Designing a Minibinder for a Cysteine Protease

Target, a cysteine protease: MNKCNKVFQDSFGKKGTCVTACIASLLQIDFNEVPRFIDLVEGIEPYQEKANEFYRLIFGFLNDNGYAMARYHYGNKDEYLPFHSDENFFYIVCGTSKRGNDHAVIYNNGFPYHDPHGDDGFVSDPFVAEVIYKVSE

Starting binder: MQDKIRRYALVQNKFEKKYFAEFKEGGLNMADFFSAEFGPEPNELIFSIIEDLPEDIRKELEEIFEEEGLLDAVEYVKR

Every structure and binding verdict here comes from computation rather than experiment.

1. Problem: Which way does predicted affinity move with K17S and F38Y together? Solution: Sharply downward, with no reliable binding arrangement. The binder's Lys17, in the first helix, has no lasting contact, but its first-strand Phe38 nestles among the target's Tyr72, His73, Tyr74, Pro82, Phe83 and Ala129. A hydroxyl may suit that largely nonpolar pocket poorly, though neither mutation is tested alone. The starting binder remains the current lead.

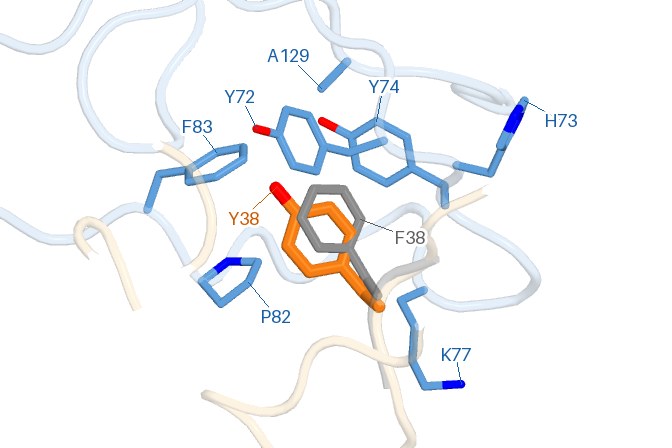
F38Y overlaid on the earlier pose near target Tyr72, Tyr74 and Phe83, with the old side chain gray, the new orange and target residues blue. Only one of the repeated predictions is pictured each time, with dashes for its possible hydrogen bonds; the text follows the consensus of the predictions, so the two can differ.

2. Problem: Is the binder improved by N13Y? Solution: It appears so in the model. On the first helix, Asn13 only grazes the target, whereas tyrosine rests against the target's Ala68 and Val135, probably covering nonpolar surface that the short amide cannot. This mutant becomes the current lead.

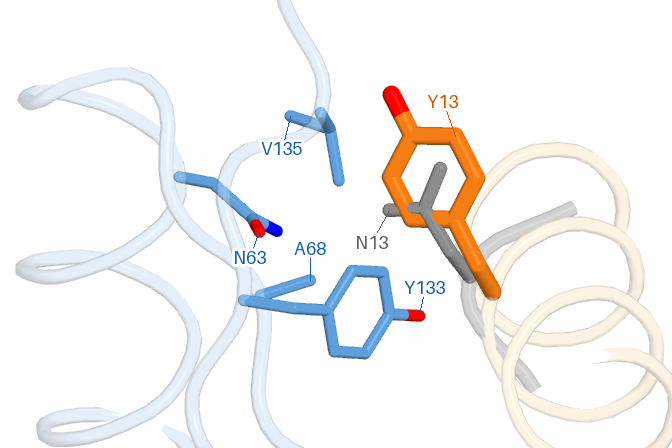
N13Y beside target Asn63, Ala68, Tyr133 and Val135.

3. Problem: Is the predicted effect of G26Q enhancing, neutral or detrimental? Solution: Detrimental, so it is dropped. Neither residue at this first-helix position holds on to the target. Elsewhere, the binder gains packing on target Phe89 and Tyr133 but loses a hydrogen bond to Tyr133 and some packing on His73. These shifts offer no clear explanation.

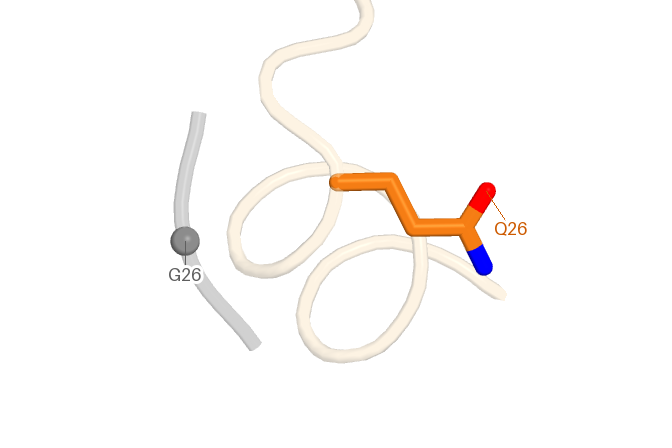
G26Q, with the old binder overlaid on the new pose and no target residue nearby.

4. Problem: Where does N43R take the computed affinity? Solution: Far downward, and it is discarded. The binder's loop residue Asn43 just brushes the target's Pro82, Phe83 and His84, and with arginine no convincing complex forms. A long, charged side chain may be hard to accommodate there.

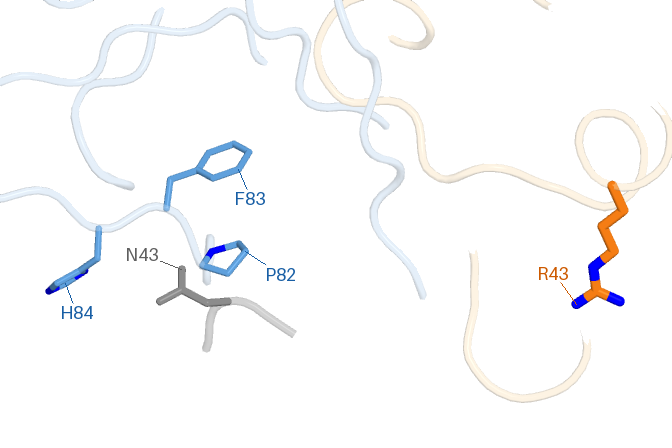
N43R overlaid on the earlier pose beside target Pro82, Phe83 and His84.

5. Problem: Does I5F improve predicted binding? Solution: It appears so, and this mutant becomes the current lead. Like isoleucine, phenylalanine at this first-helix position hydrogen-bonds through its backbone to target Tyr72 and packs against Tyr72 and Phe83. Its ring plausibly fits these aromatic neighbours better. The binder's Arg6 and Tyr13 also reach target Tyr133 and Asn63, respectively, while its Ala9 loses a hydrogen bond to Tyr133.

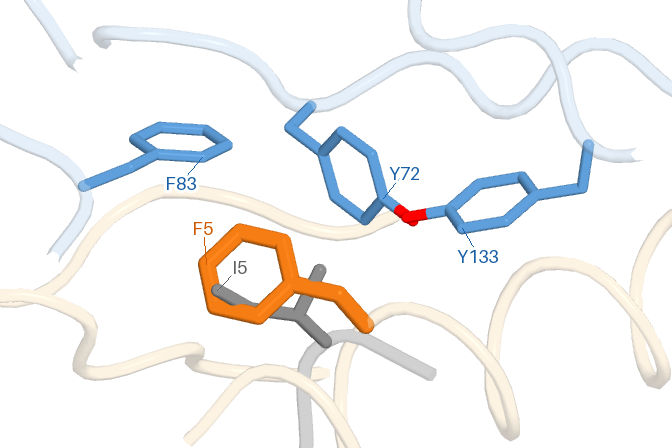
I5F among target Tyr72, Phe83 and Tyr133.

6. Problem: Classify the modelled effect of F23Y: enhancing, neutral or detrimental? Solution: Neutral. Neither ring at this first-helix position engages the target, so the hydroxyl presumably has little to offer. The current lead stands.

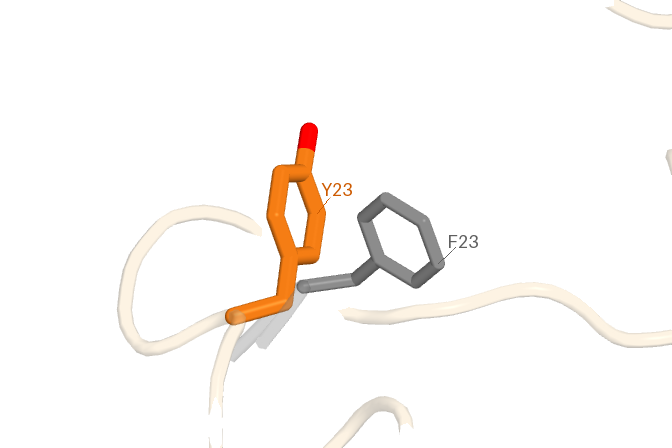
F23Y, with no target residue nearby.

7. Problem: In which direction does A36E move predicted affinity? Solution: Steeply downward, so alanine stays. In the binder's first strand, Ala36 shares a backbone hydrogen bond with target His73; the mutant finds no dependable pose. Glutamate's bulk and charge may obstruct that close strand pairing.

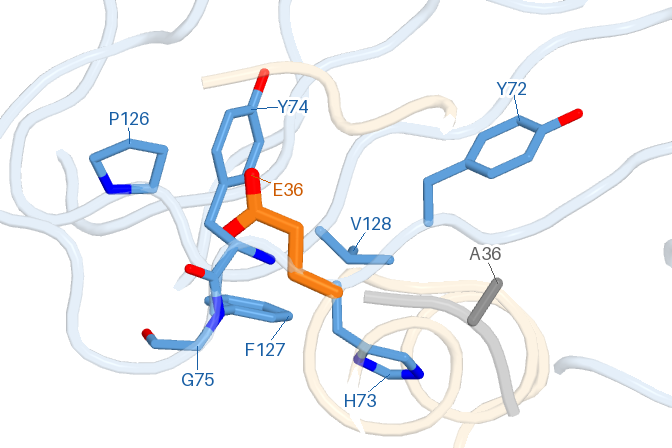
A36E overlaid on the earlier pose near target Tyr72, His73 and Phe127.

8. Problem: Is the binder improved by Q12L with K17Y? Solution: It appears not; predicted binding worsens greatly, and both are dropped. On the first helix, Gln12 hydrogen-bonds to the backbone of target Met69 and Arg71 and touches Ala70. Leucine's side chain cannot make such bonds, which may explain why no credible complex emerges. Yet both failed pairs so far replace the binder's noncontacting Lys17, so it cannot be cleared.

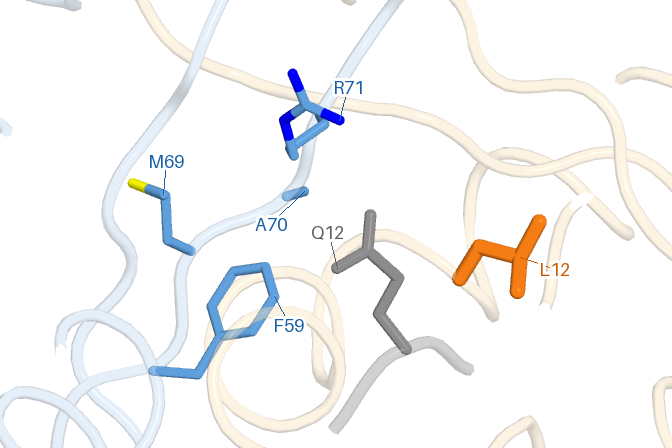
Q12L overlaid on the earlier pose beside target Phe59, Met69, Ala70 and Arg71.

9. Problem: Does P42Y count as enhancing, neutral or detrimental in the prediction? Solution: Strongly detrimental, and it is rejected. The binder's Pro42 has no persistent target contact, so lost contacts cannot explain the mutant's failure to dock convincingly. Proline may shape its loop, or tyrosine may lack room.

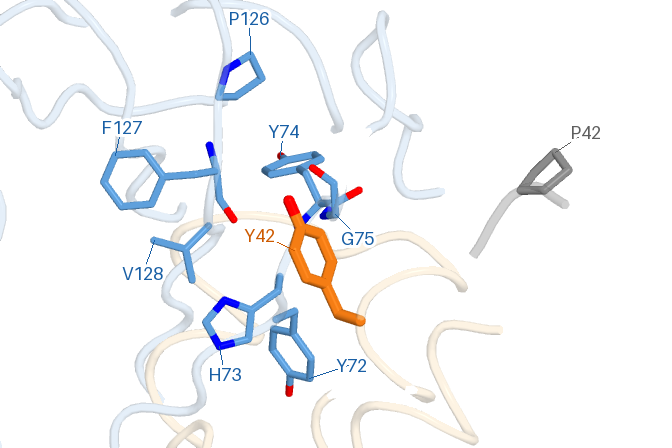
P42Y overlaid on the earlier pose near target Tyr74, Pro126 and Phe127.

10. Problem: Which way does D32E shift computed affinity? Solution: Nowhere; it stays about level, and aspartate is kept. Neither acid in this loop contacts the target consistently. The binder's Asn43 gains packing on target Pro82 while its Asn29 loses a hydrogen bond to target Asn52, with little apparent net effect.

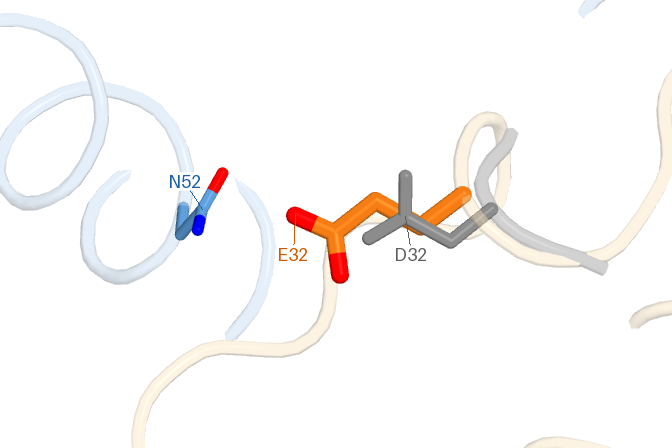
D32E near target Asn52.

11. Problem: Do N29F and A31E together improve modelled binding? Solution: It appears so, and this mutant becomes the current lead. In the loop after the first helix, Phe29 trades asparagine's hydrogen bond to target Asn52 for packing against Asn52, Tyr55, Phe59 and Arg71. Where Ala31 had no regular partner, glutamate forms a salt bridge with target Arg71 and a hydrogen bond to His73. The binder's Gln12 and Met30 also reach target Phe59, though Gln12 loses its bond to Met69. A ring on an aromatic patch and an acid beside arginine both make chemical sense, but their contributions cannot be separated.

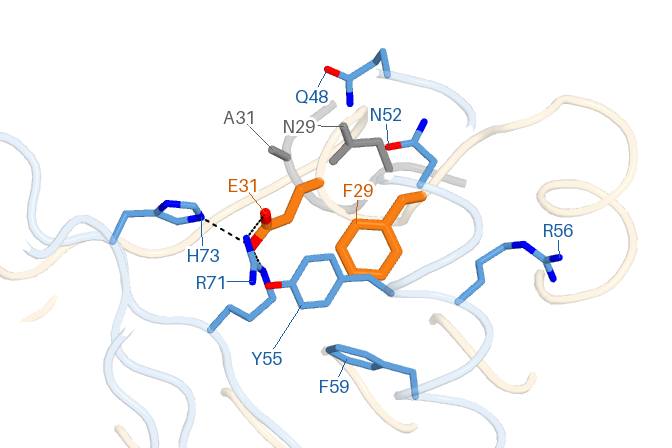
N29F and A31E beside target Asn52, Tyr55, Phe59, Arg71 and His73.

12. Problem: How does F5V classify for predicted affinity? Solution: Strongly detrimental, so phenylalanine stays. Valine keeps this helix position's contacts with target Tyr72 and Phe83 and adds Val131 and Tyr133, but loses Pro82. Farther off, the binder's Gln12 leaves target Phe59 and its Phe29 leaves Arg71. The small side chain probably underfills the site and lets the binder shift.

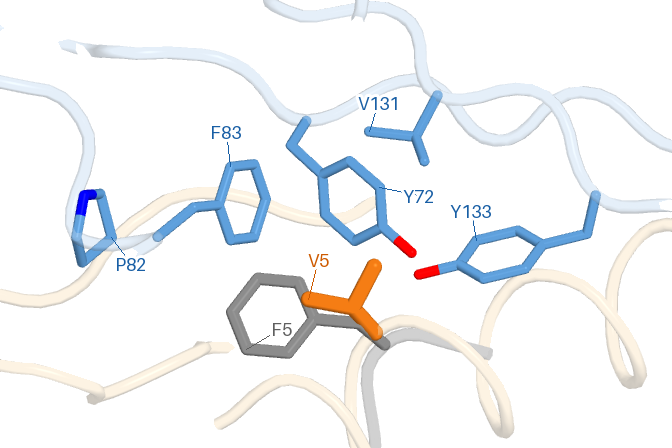
F5V among target Tyr72, Pro82, Phe83, Val131 and Tyr133.

13. Problem: Where does expected affinity go with E41M? Solution: Essentially nowhere. Neither glutamate nor methionine in this binder loop maintains a target contact, which likely explains why the charge matters little. The current lead is unchanged.

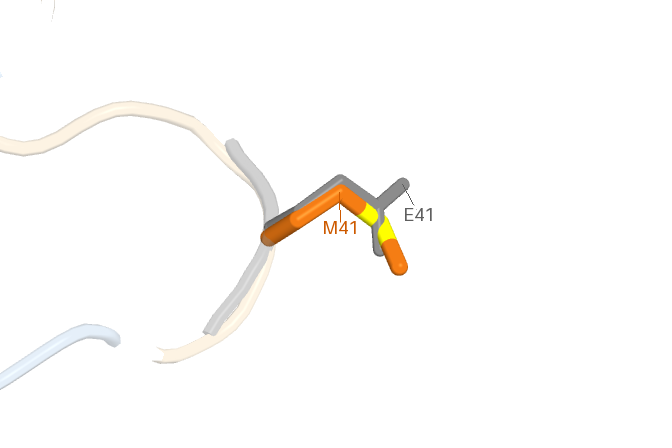
E41M, with no target residue nearby.

14. Problem: Is the binder improved by F5I? Solution: It appears not; predicted binding worsens, and the reversion is dropped. Isoleucine retains target Tyr72 and Phe83 and touches Leu81, Val131 and Tyr133, but misses Pro82. The binder also loses contacts with target Arg56, Phe59 and Lys134. Phenylalanine outperforms both branched residues, suggesting that ring size and shape matter more here than touching many neighbours.

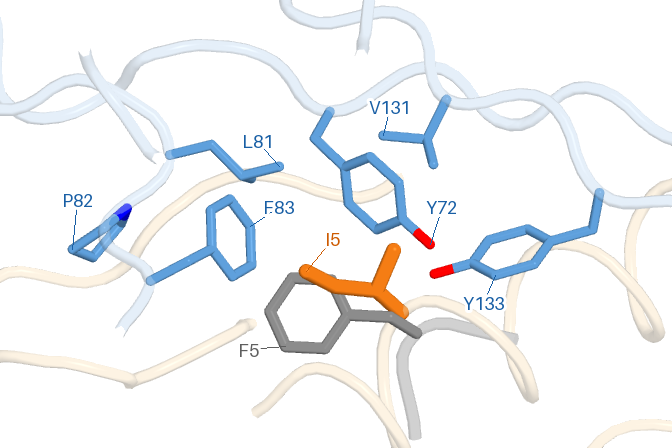
F5I among target Tyr72, Leu81, Pro82 and Phe83.

15. Problem: Are G39I and L45K together predicted to be enhancing, neutral or detrimental? Solution: Strongly detrimental, and neither is kept. The binder's loop residue Gly39 skims target Lys77, and its second-strand Leu45 leans on target Tyr72; neither replacement sustains a contact. Charging a hydrophobic contact may be costly, as may stiffening the loop, but the pair leaves the cause open.

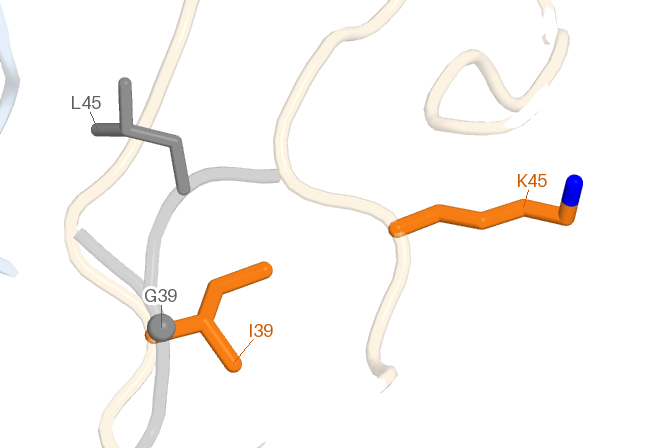
G39I and L45K, with the old binder overlaid on the new pose and no target residue nearby.

16. Problem: Which way does predicted affinity move with Y8W? Solution: Downward, so tyrosine stays. Tryptophan preserves this first-helix position's packing on target Tyr72 and adds a hydrogen bond to the Arg71 backbone, while the binder's Gln12 regains its bond to Met69. However, the binder's Phe29 loses contact with Arg71, so the larger ring may unsettle neighbouring packing.

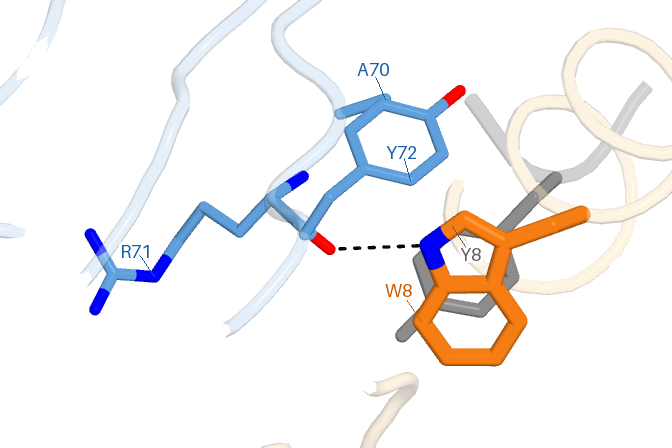
Y8W beside target Ala70, Arg71 and Tyr72.

The best design carries I5F, N13Y, N29F and A31E, and is predicted to bind far better than the starting binder: MQDKFRRYALVQYKFEKKYFAEFKEGGLFMEDFFSAEFGPEPNELIFSIIEDLPEDIRKELEEIFEEEGLLDAVEYVKR

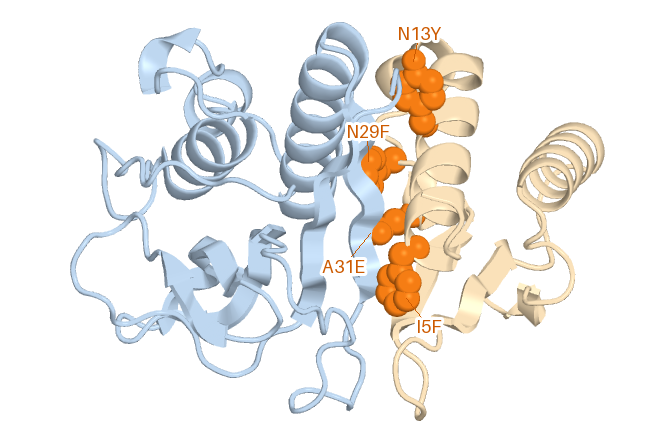
The final complex, with the target pale blue, the binder pale orange and the changed side chains as orange spheres.

The predictions favor aromatic side chains over this target's nonpolar patches: binder Phe5 and Phe38 around target Tyr72, Pro82 and Phe83, and binder Tyr13 over Ala68 and Val135. They also favor the pairing of binder Phe29, against target Tyr55 and Phe59, with an acidic Glu31 facing Arg71 and His73. The modelled interface further rests on binder Tyr8 and Leu45 packing on target Tyr72, Gln12 bonding to the Arg71 backbone, and a strand whose Ala36 and Phe38 pair with His73.

On the binder, the predictions argue against smaller branched residues at position 5, tryptophan at 8, glutamine at 26, glutamate at 36, tyrosine at 42 and arginine at 43. Changes at 12, 17, 38, 39 and 45 warrant caution, though they fail only in pairs, and those tried at 23, 32 and 41 make little computed difference.